User: The site I want to bind mixes greasy and charged ground. Helices of the target expose leucine, isoleucine, phenylalanine, alanine and proline, but arginines, glutamates, lysines and glutamines stand among them. A binder has to cover the greasy parts without burying a charge that has no partner. The target is a proteasome assembly chaperone family protein from Candidatus Helarchaeota archaeon, perhaps one domain of it.

Target sequence: MEKKEIEWHSWMEKDQTNPLRLHLTEVENGIFLIISDRGPRIGTIAIGIPNISIKSQIDASSVPIVFGVRNELFCRAIAERVAHICQKIVIANVFLPDESPELAQRSLKFAEEAIREYFSARGKTSTEK

Starting binder, 88 residues: DDRALREELRQFLKYFLYYYEKGGKSDDFDEFTVRWLASELYRALRRSSSPLHRELRRIARRIASGDPRDNIRLIRELIRLLREVLRQ

Backbone model:
């Protein structure tokens, strides 16, 4: 009988009136990501797959697996961005209070910072800067 | 259906306007996301035979495969075309 614990890591935005929250857990070949403005809630879900040939965006593989309808385009964008950064399969769940591009870009920056911090602390960082 | 596509195009317009207004030198100008948005717009219009959609696709392809900071002019043209399509 094998015991295996799934460990969640959490971040909260600093210096924001309504801070975004991020929850992450890693499995062998991927991560589960939850982004919300409150406690974790099921929202729109997309899968990001890392693109080995990242120089040609038009030929990049896109996995449009989505559950939910709000923030669909952004949810896909963040899943693919995070997958690119960490070079792992990403399942992203996003629940945001509105669909403004400002909030979306803010959420992307927050997620990118959390992801880079998480992997840097564990000695493995995919840096395609 | 035209309604679903029109709503999708409105979402693309929102994002491209945001990045265009930030400008290519802003820290908020996310080149990766701009290229990704352009490639997704291209895919959304792949099957259309509309002349305006063909022109949109061509510009979107150039943005997706180039450097958006060097091609802010292309983003401006994409926005103009998106607005034109949505007015019809």
């Amino acid at each position: 009988m094998e015991k295996k614990e799934i460990e969640w890591h959490s971040w909260m935005e600093k210096d924001q009136t309504n801070p975004l929250r991020l929850h992450l857990t890693e499995v062998e070949n991927g991560i589960f990501l939850i982004i919300s403005d409150r406690g974790p809630r099921i929202g729109t879900i997309a899968i990001g797959i890392p693109n080995i040939s990242i120089k040609s965006q038009i030929d990049a593989s896109s996995v449009p697996i989505v559950f939910g309808v709000r923030n669909e385009l952004f949810c896909r964008a963040i899943a693919e961005r995070v997958a690119h950064i960490c070079q792992k399969i990403v399942i992203a769940n996003v629940f945001l209070p509105d669909e403004s591009p400002e909030l979306a870009q803010r959420s992307l920056k927050f997620a990118e910072e959390a992801i880079r911090e998480y992997f840097s602390a564990r000695g493995k960082t995919s840096t395609e800067k | 259906d035209d309604r679903a596509l029109r709503e999708e195009l409105r979402q693309f317009l929102k994002y491209f306007l945001y990045y265009y207004e930030k400008g290519g030198k802003s820290d908020d100008f996310d080149e990766f996301t701009v290229r990704w948005l352009a490639s997704e717009l291209y895919r959304a219009l792949r099957r259309s035979s509309s002349p305006l959609h063909r022109e949109l696709r061509r510009i979107a392809r150039r943005i997706a495969s180039g450097d958006p900071r060097d091609n802010i002019r292309l983003i401006r043209e994409l926005i103009r075309l998106l607005r034109e399509v949505l007015r019809q």

What holds this design on the target before anything is changed?

Expert: All of this, structures and outcomes alike, is computed from models and interface scores; nothing has been measured in an experiment. In the model, binder helices 1 and 2 do most of the work. F12, Y15, W36 and L37 gather around the target's L73. Y18 and Y19 lie near the target's Q105, and K14 hydrogen-bonds to the backbone of its E99. E40 pairs with the target's R76, while Y42, R61 and A64 touch its I58.

User: Step 1 makes two changes, Y15M on helix 1 and E40Y on helix 2. Y15 lies against the target's L73, P101 and A104. E40 forms a salt bridge with its R76 and a hydrogen bond to its S62. What happens?

Expert: The variant is far inferior by the score, so the starting design remains the working design. The model no longer places the binder reliably, so no new contacts can be read. One plausible factor is that tyrosine at 40 has no negative charge to offer R76, but Y15M may share the blame.

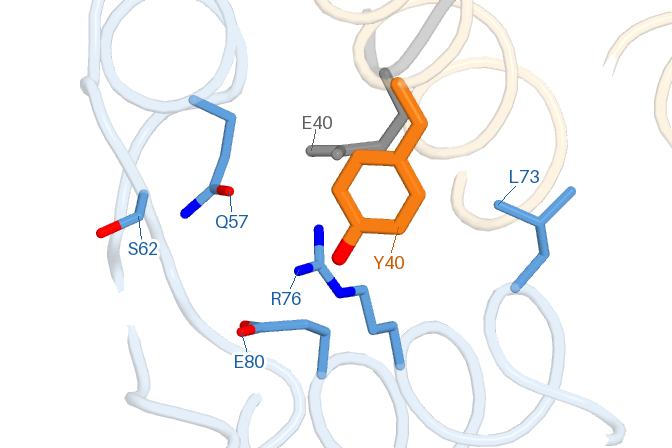
Close-up of E40Y with the target's Q57, S62, L73, R76 and E80; the old side chain is gray, the new one orange and the target's residues blue. Throughout, dashed lines are the polar contacts of just the one model drawn; the description keeps to bonds found in a majority of the models.

User: Step 2 tries K14R and Y18F, both on helix 1. K14 bonds to the backbone of the target's E99 and rests on P101; Y18 covers the target's P101, E102 and Q105. Both changes are conservative. Do they help?

Expert: No, the pair is inferior by the score, and the working design stands. Yet R14 and F18 keep every contact of the residues they replace. Binder Q11 even gains a hydrogen bond to the target's E99, and E40 reaches its L73, while S39 loses its I58. These contacts don't explain the drop.

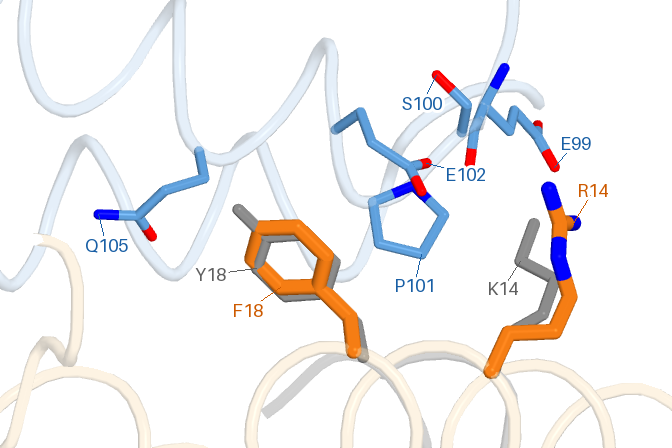
Close-up of Y18F and K14R with the target's E99, S100, P101, E102 and Q105.

User: Step 3 turns to helix 2 with F29L and W36F. F29 has no steady contact with the target. W36 covers the target's L73, R76, A77 and E80 and hydrogen-bonds to E80. What does the smaller ring do?

Expert: This variant is superior by the score and becomes the working design. L29 now meets the target's R81, L108 and K109. F36 keeps R76, A77 and E80 but gives up L73 and the hydrogen bond. The whole pose shifts: Y15 reaches the target's F74, F32 reaches its A77, and D28 pairs with its R81, while K14 loses its bond to E99. The new greasy contact between L29 and L108 may help, though the two changes can't be separated.

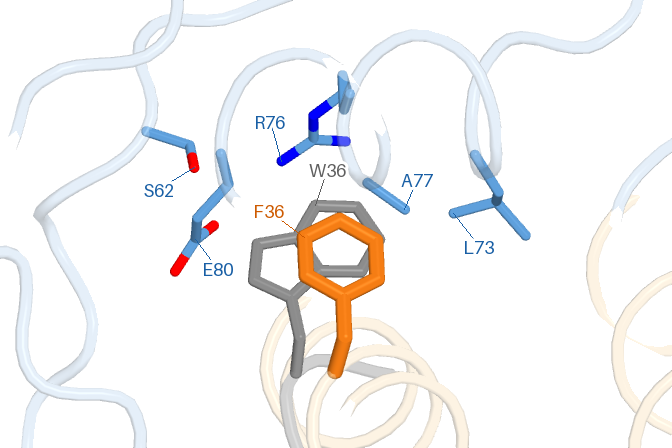
Close-up of W36F with the target's S62, L73, R76, A77 and E80.

User: Step 4 starts from that design and combines K14R with E40Q. K14 now rests on the target's P101 only, and E40 touches its L73 while pairing with its R76. Is the charge at 40 needed?

Expert: The pair is inferior by the score, so nothing is carried forward. R14 makes only light contact with the target's E99, S100 and P101. Q40 stays on L73 and replaces the salt bridge with a hydrogen bond to R76. Elsewhere, D28 loses its pairing with the target's R81 and T33 its hydrogen bond to Q105. The thinner set of polar links may contribute, but the step can't say which change matters.

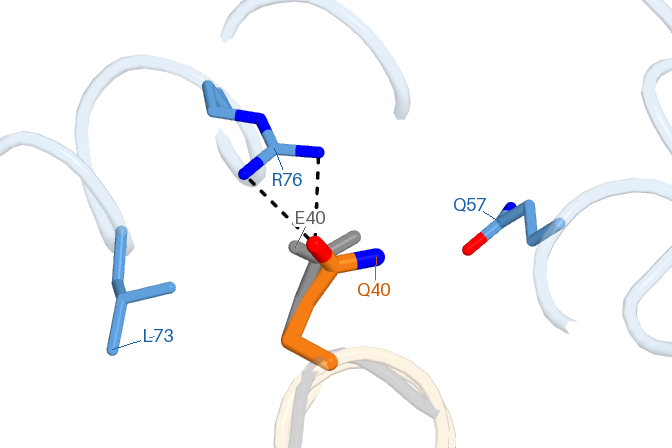
Close-up of E40Q with the target's Q57, L73 and R76.

User: Step 5 makes three changes: Y15H on helix 1, F32W on helix 2 and R80A on helix 4. Y15 touches the target's L73, F74 and P101; F32 touches its A77, E80, R81 and L108; R80 has no steady contact. Which way does it go?

Expert: It is superior by the score, and all three changes enter the working design. H15 keeps the target's F74 and P101 but leaves L73. W32 covers the same four residues as F32 did, and A80 touches nothing on the target. T33 gains contact with the target's Q105 and R43 with its S62, while D28 loses R81. Tryptophan's larger aromatic surface is a likely contributor, not a proven one.

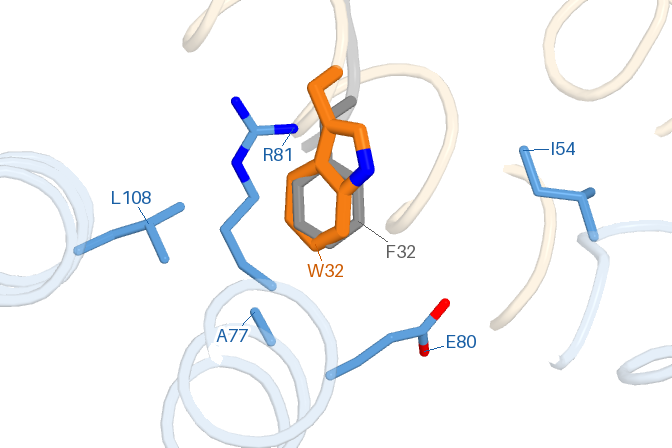
Close-up of F32W with the target's I54, A77, E80, R81 and L108.

User: Step 6 changes S39A and R43N on helix 2 and I72L on helix 4. S39 lightly touches the target's I54 and Q57, R43 lies on its Q57 and S62, and I72 makes no steady contact. Does trimming the far end of helix 2 pay?

Expert: It doesn't; the variant is inferior by the score and is dropped. A39 only grazes the target's I58, and N43 has just light contact with Q57, I58, A60 and S62. L72 still touches nothing. L37 gains the target's L73 and R61 its I58, which evidently isn't enough. Asparagine is shorter than arginine, so a weaker hold at 43 may be part of the reason.

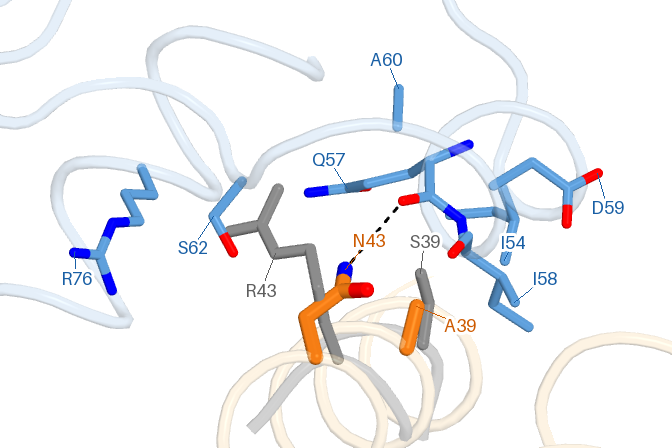
Close-up of R43N and S39A with the target's I54, Q57, I58, D59, A60, S62 and R76.

User: Step 7 replaces three contact residues: K14L, Y19L and F36M. K14 is again bonded to the backbone of the target's E99 and rests on P101. Y19 touches and hydrogen-bonds to its Q105, and F36 covers its R76, A77 and E80. Can plain greasy side chains stand in?

Expert: By the score this is far inferior, and the working design is kept. The model loses any dependable placement, so there are no new contacts to compare. Leucine can't form the side-chain hydrogen bonds that K14 and Y19 make, which may be one cause, but F36M is there too.

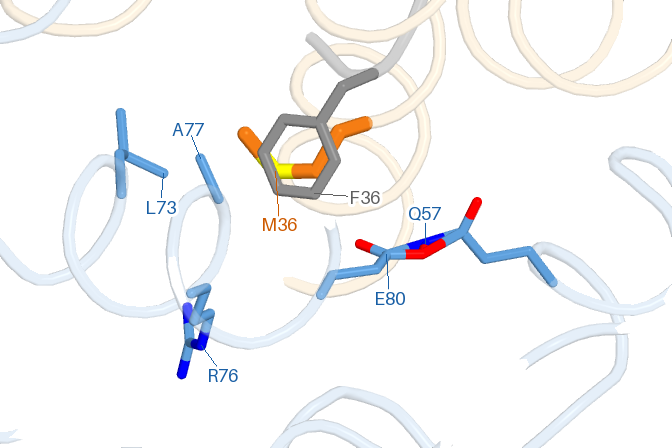
Close-up of F36M with the target's Q57, L73, R76, A77 and E80.

User: Step 8 pairs K22N on helix 1 with R43N on helix 2. K22 has no steady contact, and R43 lies on the target's Q57 and S62. Is this milder?

Expert: The result is far inferior by the score, so neither change is kept. N22 still touches nothing on the target, and N43 has only light contact with Q57, I58 and A60. R46 gains a hydrogen bond to the backbone of the target's I58, but T33 loses both its contact and its hydrogen bond with Q105. That loss may matter, yet the contacts don't fully account for so large a fall.

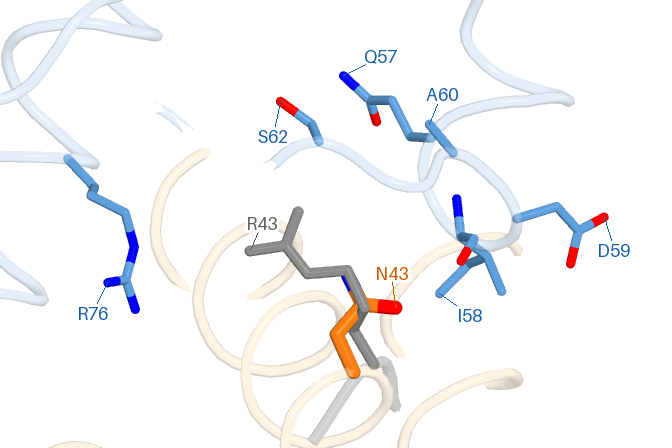
Close-up of R43N with the target's Q57, I58, D59, A60, S62 and R76.

User: Step 9 brings tryptophan back with F36W, alongside Y18F and R43N. F36 covers the target's R76, A77 and E80, Y18 its P101, E102 and Q105, and R43 its Q57 and S62. Does the bigger ring regain ground?

Expert: It regains contacts, but the variant is inferior by the score and is set aside. W36 recovers the target's L73 and a hydrogen bond to E80, F18 holds the same three residues as Y18, and N43 bonds to the backbone of Q57. Meanwhile H15 loses the target's F74, Y19 its bond to Q105, and W32 its A77. Binder E40 also ends up close to the target's E80, and repulsion between these like charges may be part of the cost.

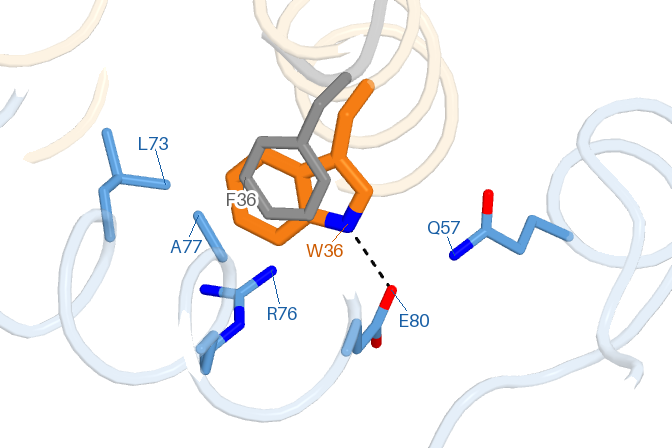
Close-up of F36W with the target's Q57, L73, R76, A77 and E80.

User: Step 10 combines Y18F with E40Q. Y18 covers the target's P101, E102 and Q105; E40 touches its L73 and pairs with its R76. What now?

Expert: The variant is neither superior nor inferior by the score, so the working design doesn't change. F18 keeps all of Y18's contacts. Q40 stays on L73 and hydrogen-bonds to the target's R76 and Q57. Y19 and T33 both lose their hydrogen bonds to Q105, and W32 loses L108. Glutamine's polar group may make up for part of the lost charge pairing.

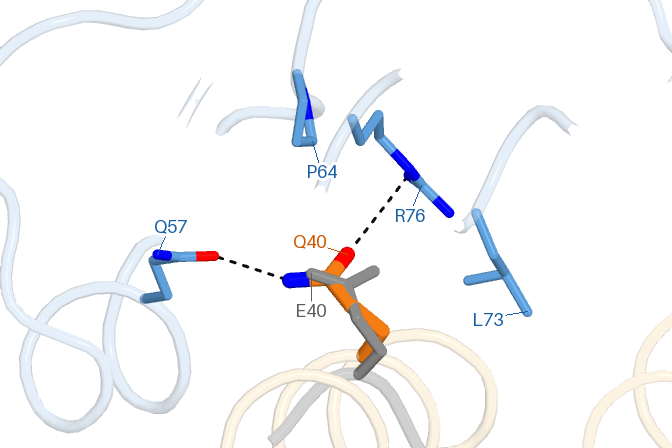
Close-up of E40Q with the target's Q57, P64, L73 and R76.

User: Step 11 tests R3P and K14R on helix 1. R3 has no steady contact, while K14 bonds to the backbone of the target's E99 and rests on P101. Does arginine do better here?

Expert: It comes out level by the score, and the working design stays. P3 touches nothing on the target. R14 keeps P101 but loses the bond to E99, and R61 gains contact with the target's I58. Arginine keeps the positive charge near acidic E99, which may be why little changes.

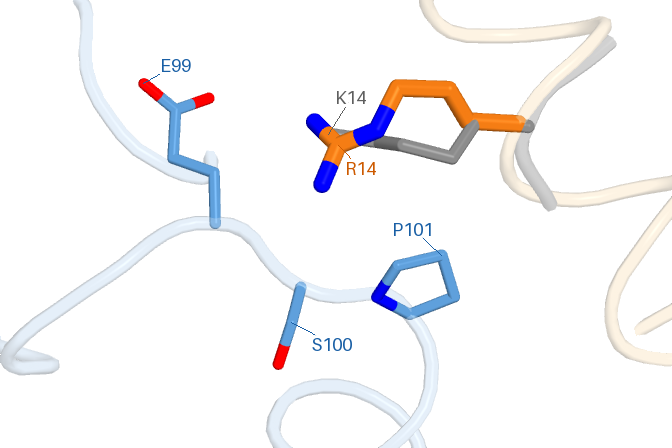
Close-up of K14R with the target's E99, S100 and P101.

User: Step 12 makes Y19L, W32Y and T33H together. Y19 touches and hydrogen-bonds to the target's Q105. W32 covers its A77, E80, R81 and L108. T33 touches F74, Q105 and L108 and also bonds to Q105. How does the group fare?

Expert: It is far inferior by the score and goes no further. L19 still touches Q105 but can't bond to it. Y32 hydrogen-bonds to the target's E80 and meets I54, R81 and H84, but leaves A77 and L108. H33 keeps its bond to Q105 and its contact with L108 but loses F74. D30 now pairs with the target's R81, yet L29 loses both R81 and L108. The new polar links probably don't repay the lost greasy contact.

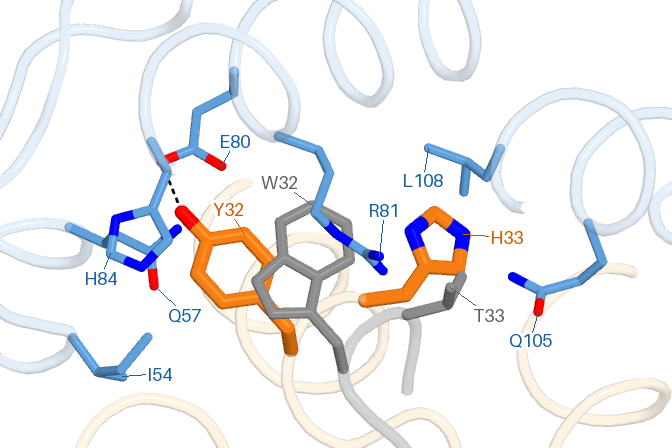
Close-up of W32Y and T33H with the target's I54, Q57, E80, R81, H84, Q105 and L108.

User: Step 13 makes F12N on helix 1, D27E in the loop before helix 2, and E40I on helix 2. F12 lies on the target's L73, D27 has no steady contact, and E40 touches L73 and pairs with R76. Would a greasy residue at 40 suit L73?

Expert: The variant is far inferior by the score, and the working design holds. No reliable placement comes out of the model. Isoleucine has no charge or polar group for R76, a plausible weakness, but F12N also puts a polar side chain where a ring met L73.

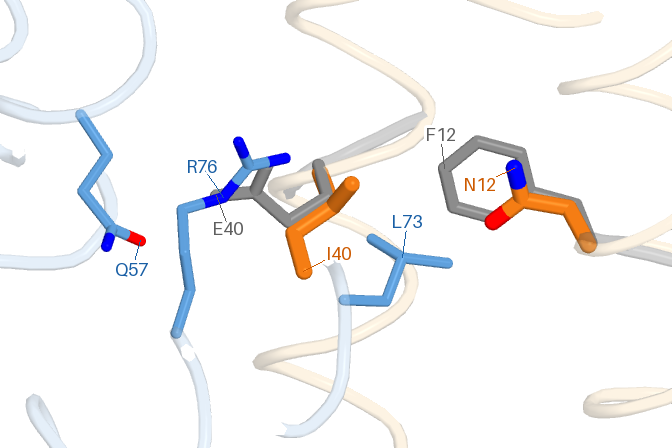
Close-up of E40I and F12N, laid onto the earlier design's pose, with the target's Q57, L73 and R76.

User: Step 14 pairs E40Q with R43N, both on helix 2. E40 touches the target's L73 and pairs with its R76; R43 lies on its Q57 and S62. Can both charges go at once?

Expert: They can at little predicted cost: the variant is on a par with the working design by the score, though it doesn't replace it. Q40 hydrogen-bonds to the target's Q57 and R76 and stays on L73. N43 bonds to the backbone of Q57 and touches V63. W32 trades E80 for I54, L37 gains L73 and S39 gains I58. Both new side chains are still polar and find partners, which may explain the tie.

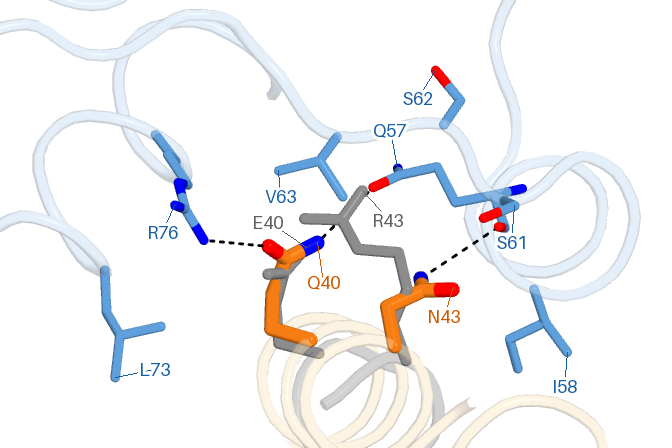
Close-up of R43N and E40Q with the target's Q57, I58, S61, S62, V63, L73 and R76.

User: Step 15 swaps sizes: W32V on helix 2 and A64W on helix 3. W32 covers the target's A77, E80, R81 and L108, while A64 only brushes its I54. Does moving the bulk work?

Expert: By the score it is far inferior, so the working design is unchanged. The binder has no dependable position in the model. Valine is much smaller than tryptophan and not aromatic, so it probably covers too little, though the bulky W64 could equally be at fault.

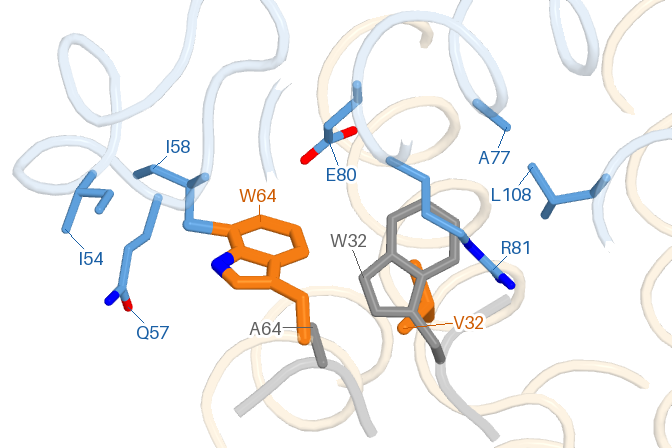
Close-up of W32V and A64W with the target's I54, Q57, I58, A77, E80, R81 and L108.

User: Step 16 makes R35T and E40D on helix 2 and R46M in the loop after it. R35 lightly touches the target's I54, R46 its I58 and A60, and E40 touches L73 and pairs with R76. Aspartate keeps the charge, so is 40 safe?

Expert: The set is far inferior by the score and isn't adopted. Again the model gives no trustworthy pose. Aspartate is shorter than glutamate and may not reach R76 as well, but two arginines are lost in the same step.

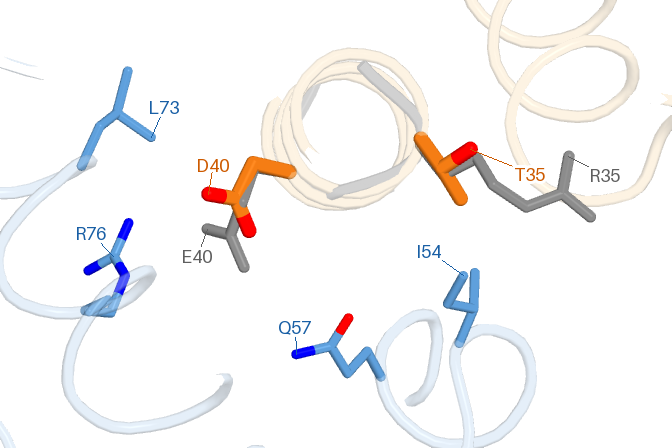
Close-up of E40D and R35T, laid onto the earlier design's pose, with the target's I54, Q57, L73 and R76.

User: Step 17 tries F36W, R43Q and A64V. F36 covers the target's R76, A77 and E80, R43 its Q57 and S62, and A64 brushes its I54. Does filling out the edge help?

Expert: The contacts look richer, but the variant is inferior by the score and is left behind. W36 keeps the target's R76 and A77 but not E80. Q43 bonds to the backbone of Q57 and A60, V64 meets I54, K55 and I58, and R61 pairs with D59. W32 gives up E80 for I54. Nothing in this list explains the loss.

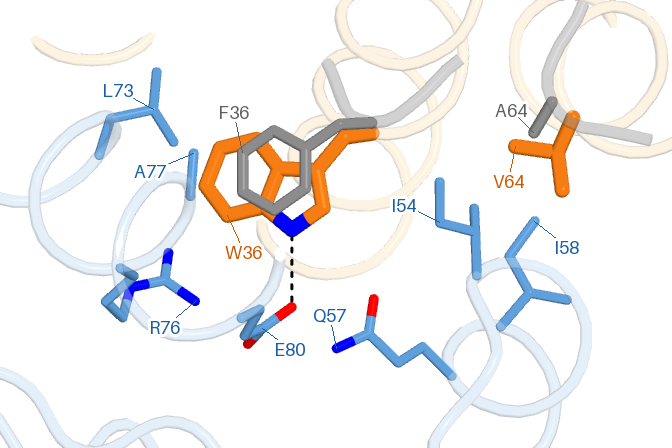
Close-up of F36W and A64V with the target's I54, Q57, I58, L73, R76, A77 and E80.

User: Step 18 makes D27T in the loop, with S39K and Y42N on helix 2. D27 has no steady contact, S39 lightly touches the target's I54 and Q57, and Y42 lies on its I58. What does the lysine find?

Expert: The score puts this variant about even with the working design, which stays in place. K39 forms a salt bridge with the target's E80. T27 touches nothing, and N42 has no steady contact. The new charge pair may offset the lost ring on I58.

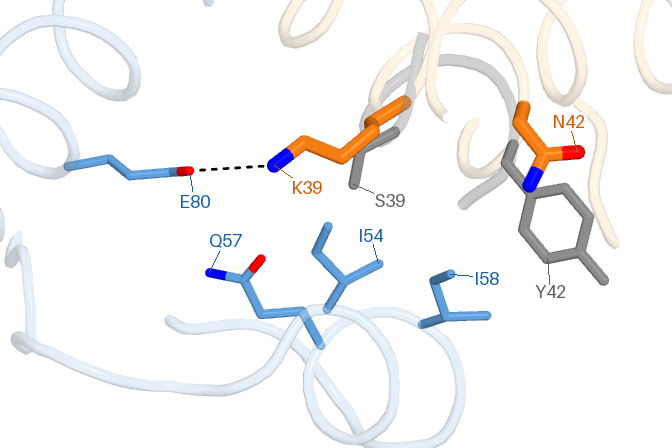
Close-up of S39K and Y42N with the target's I54, Q57, I58 and E80.

User: Step 19 makes D30E, L37A and Y42N, all on helix 2. D30 hydrogen-bonds to the target's Q105, L37 lightly touches its L73 and F74, and Y42 lies on its I58. Is Y42N tolerated in this company?

Expert: This combination is far inferior by the score, and the working design survives it. E30 touches Q105 without the hydrogen bond, A37 only grazes L73, and N42 bonds to the backbone of I58. F36 gains L73, but Y19 loses contact with Q105, T33 with F74, and R43 with S62. Binder E7 also comes close to the target's E99, and those like charges may add to the cost.

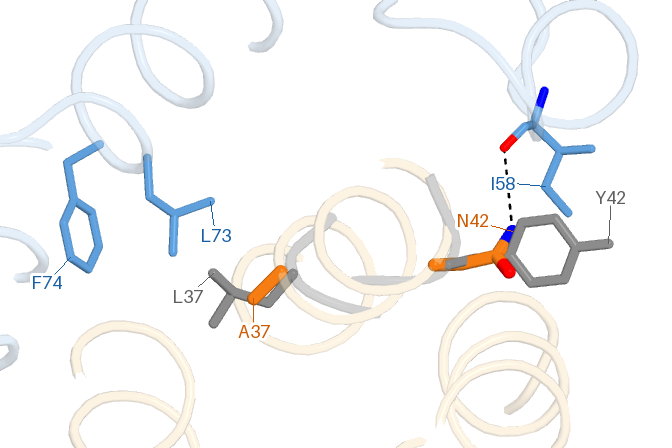
Close-up of Y42N and L37A with the target's I58, L73 and F74.

User: Which design is best overall, then?

Expert: The one reached at step 5, carrying Y15H, F29L, F32W, W36F and R80A. It is far superior to the starting design by the score, and its modelled interface is confident, though whether it really binds is unknown.

Final binder: DDRALREELRQFLKHFLYYYEKGGKSDDLDEWTVRFLASELYRALRRSSSPLHRELRRIARRIASGDPRDNIRLIRELIALLREVLRQ

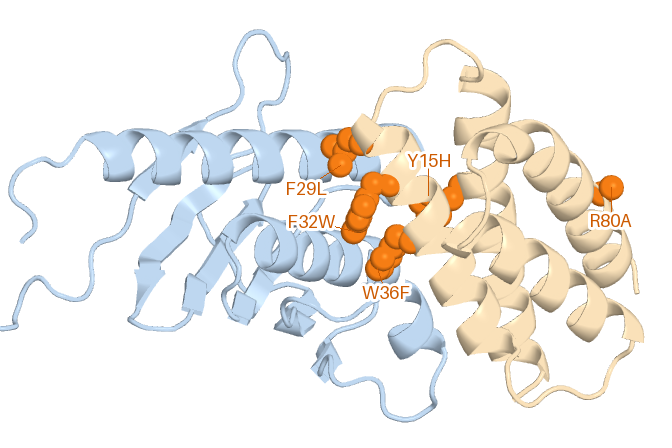
The whole final complex, with the target pale blue, the binder pale orange and the side chains that differ from the start as orange spheres.

User: What does this target want from a binder?

Expert: The predictions favor a broad, mostly aromatic and greasy face on helices 1 and 2, edged with polar groups that find partners. At 32, tryptophan over the target's A77, E80, R81 and L108 looks best; the variants with tyrosine or valine there fall far behind. At 36, phenylalanine is favored: tryptophan brings extra contacts in one variant but never a better score, and the methionine variant fails badly. L29 adds greasy contact at L108, and F12 covers L73.

Position 40 wants a side chain that can reach R76 and bond to it. Glutamate is the safe choice and glutamine is often tolerated, while the variants with tyrosine, isoleucine or aspartate all do far worse. K14, Y19, D30 and T33 supply hydrogen bonds around E99 and Q105. Arginine at 14 never improves the score, and both variants with leucine at 19 drop sharply. At 43, arginine is the default; asparagine or glutamine gives at best a tie. Y42 seems replaceable in one setting but not clearly in another.

Avoid shrinking the central aromatics, removing the partner of R76, or bringing acidic side chains near the target's E80 and E99. Most of these lessons come from changes made together, so each is a lean rather than a rule. Nor is a longer list of contacts a guarantee, since some variants gain contacts and still score lower.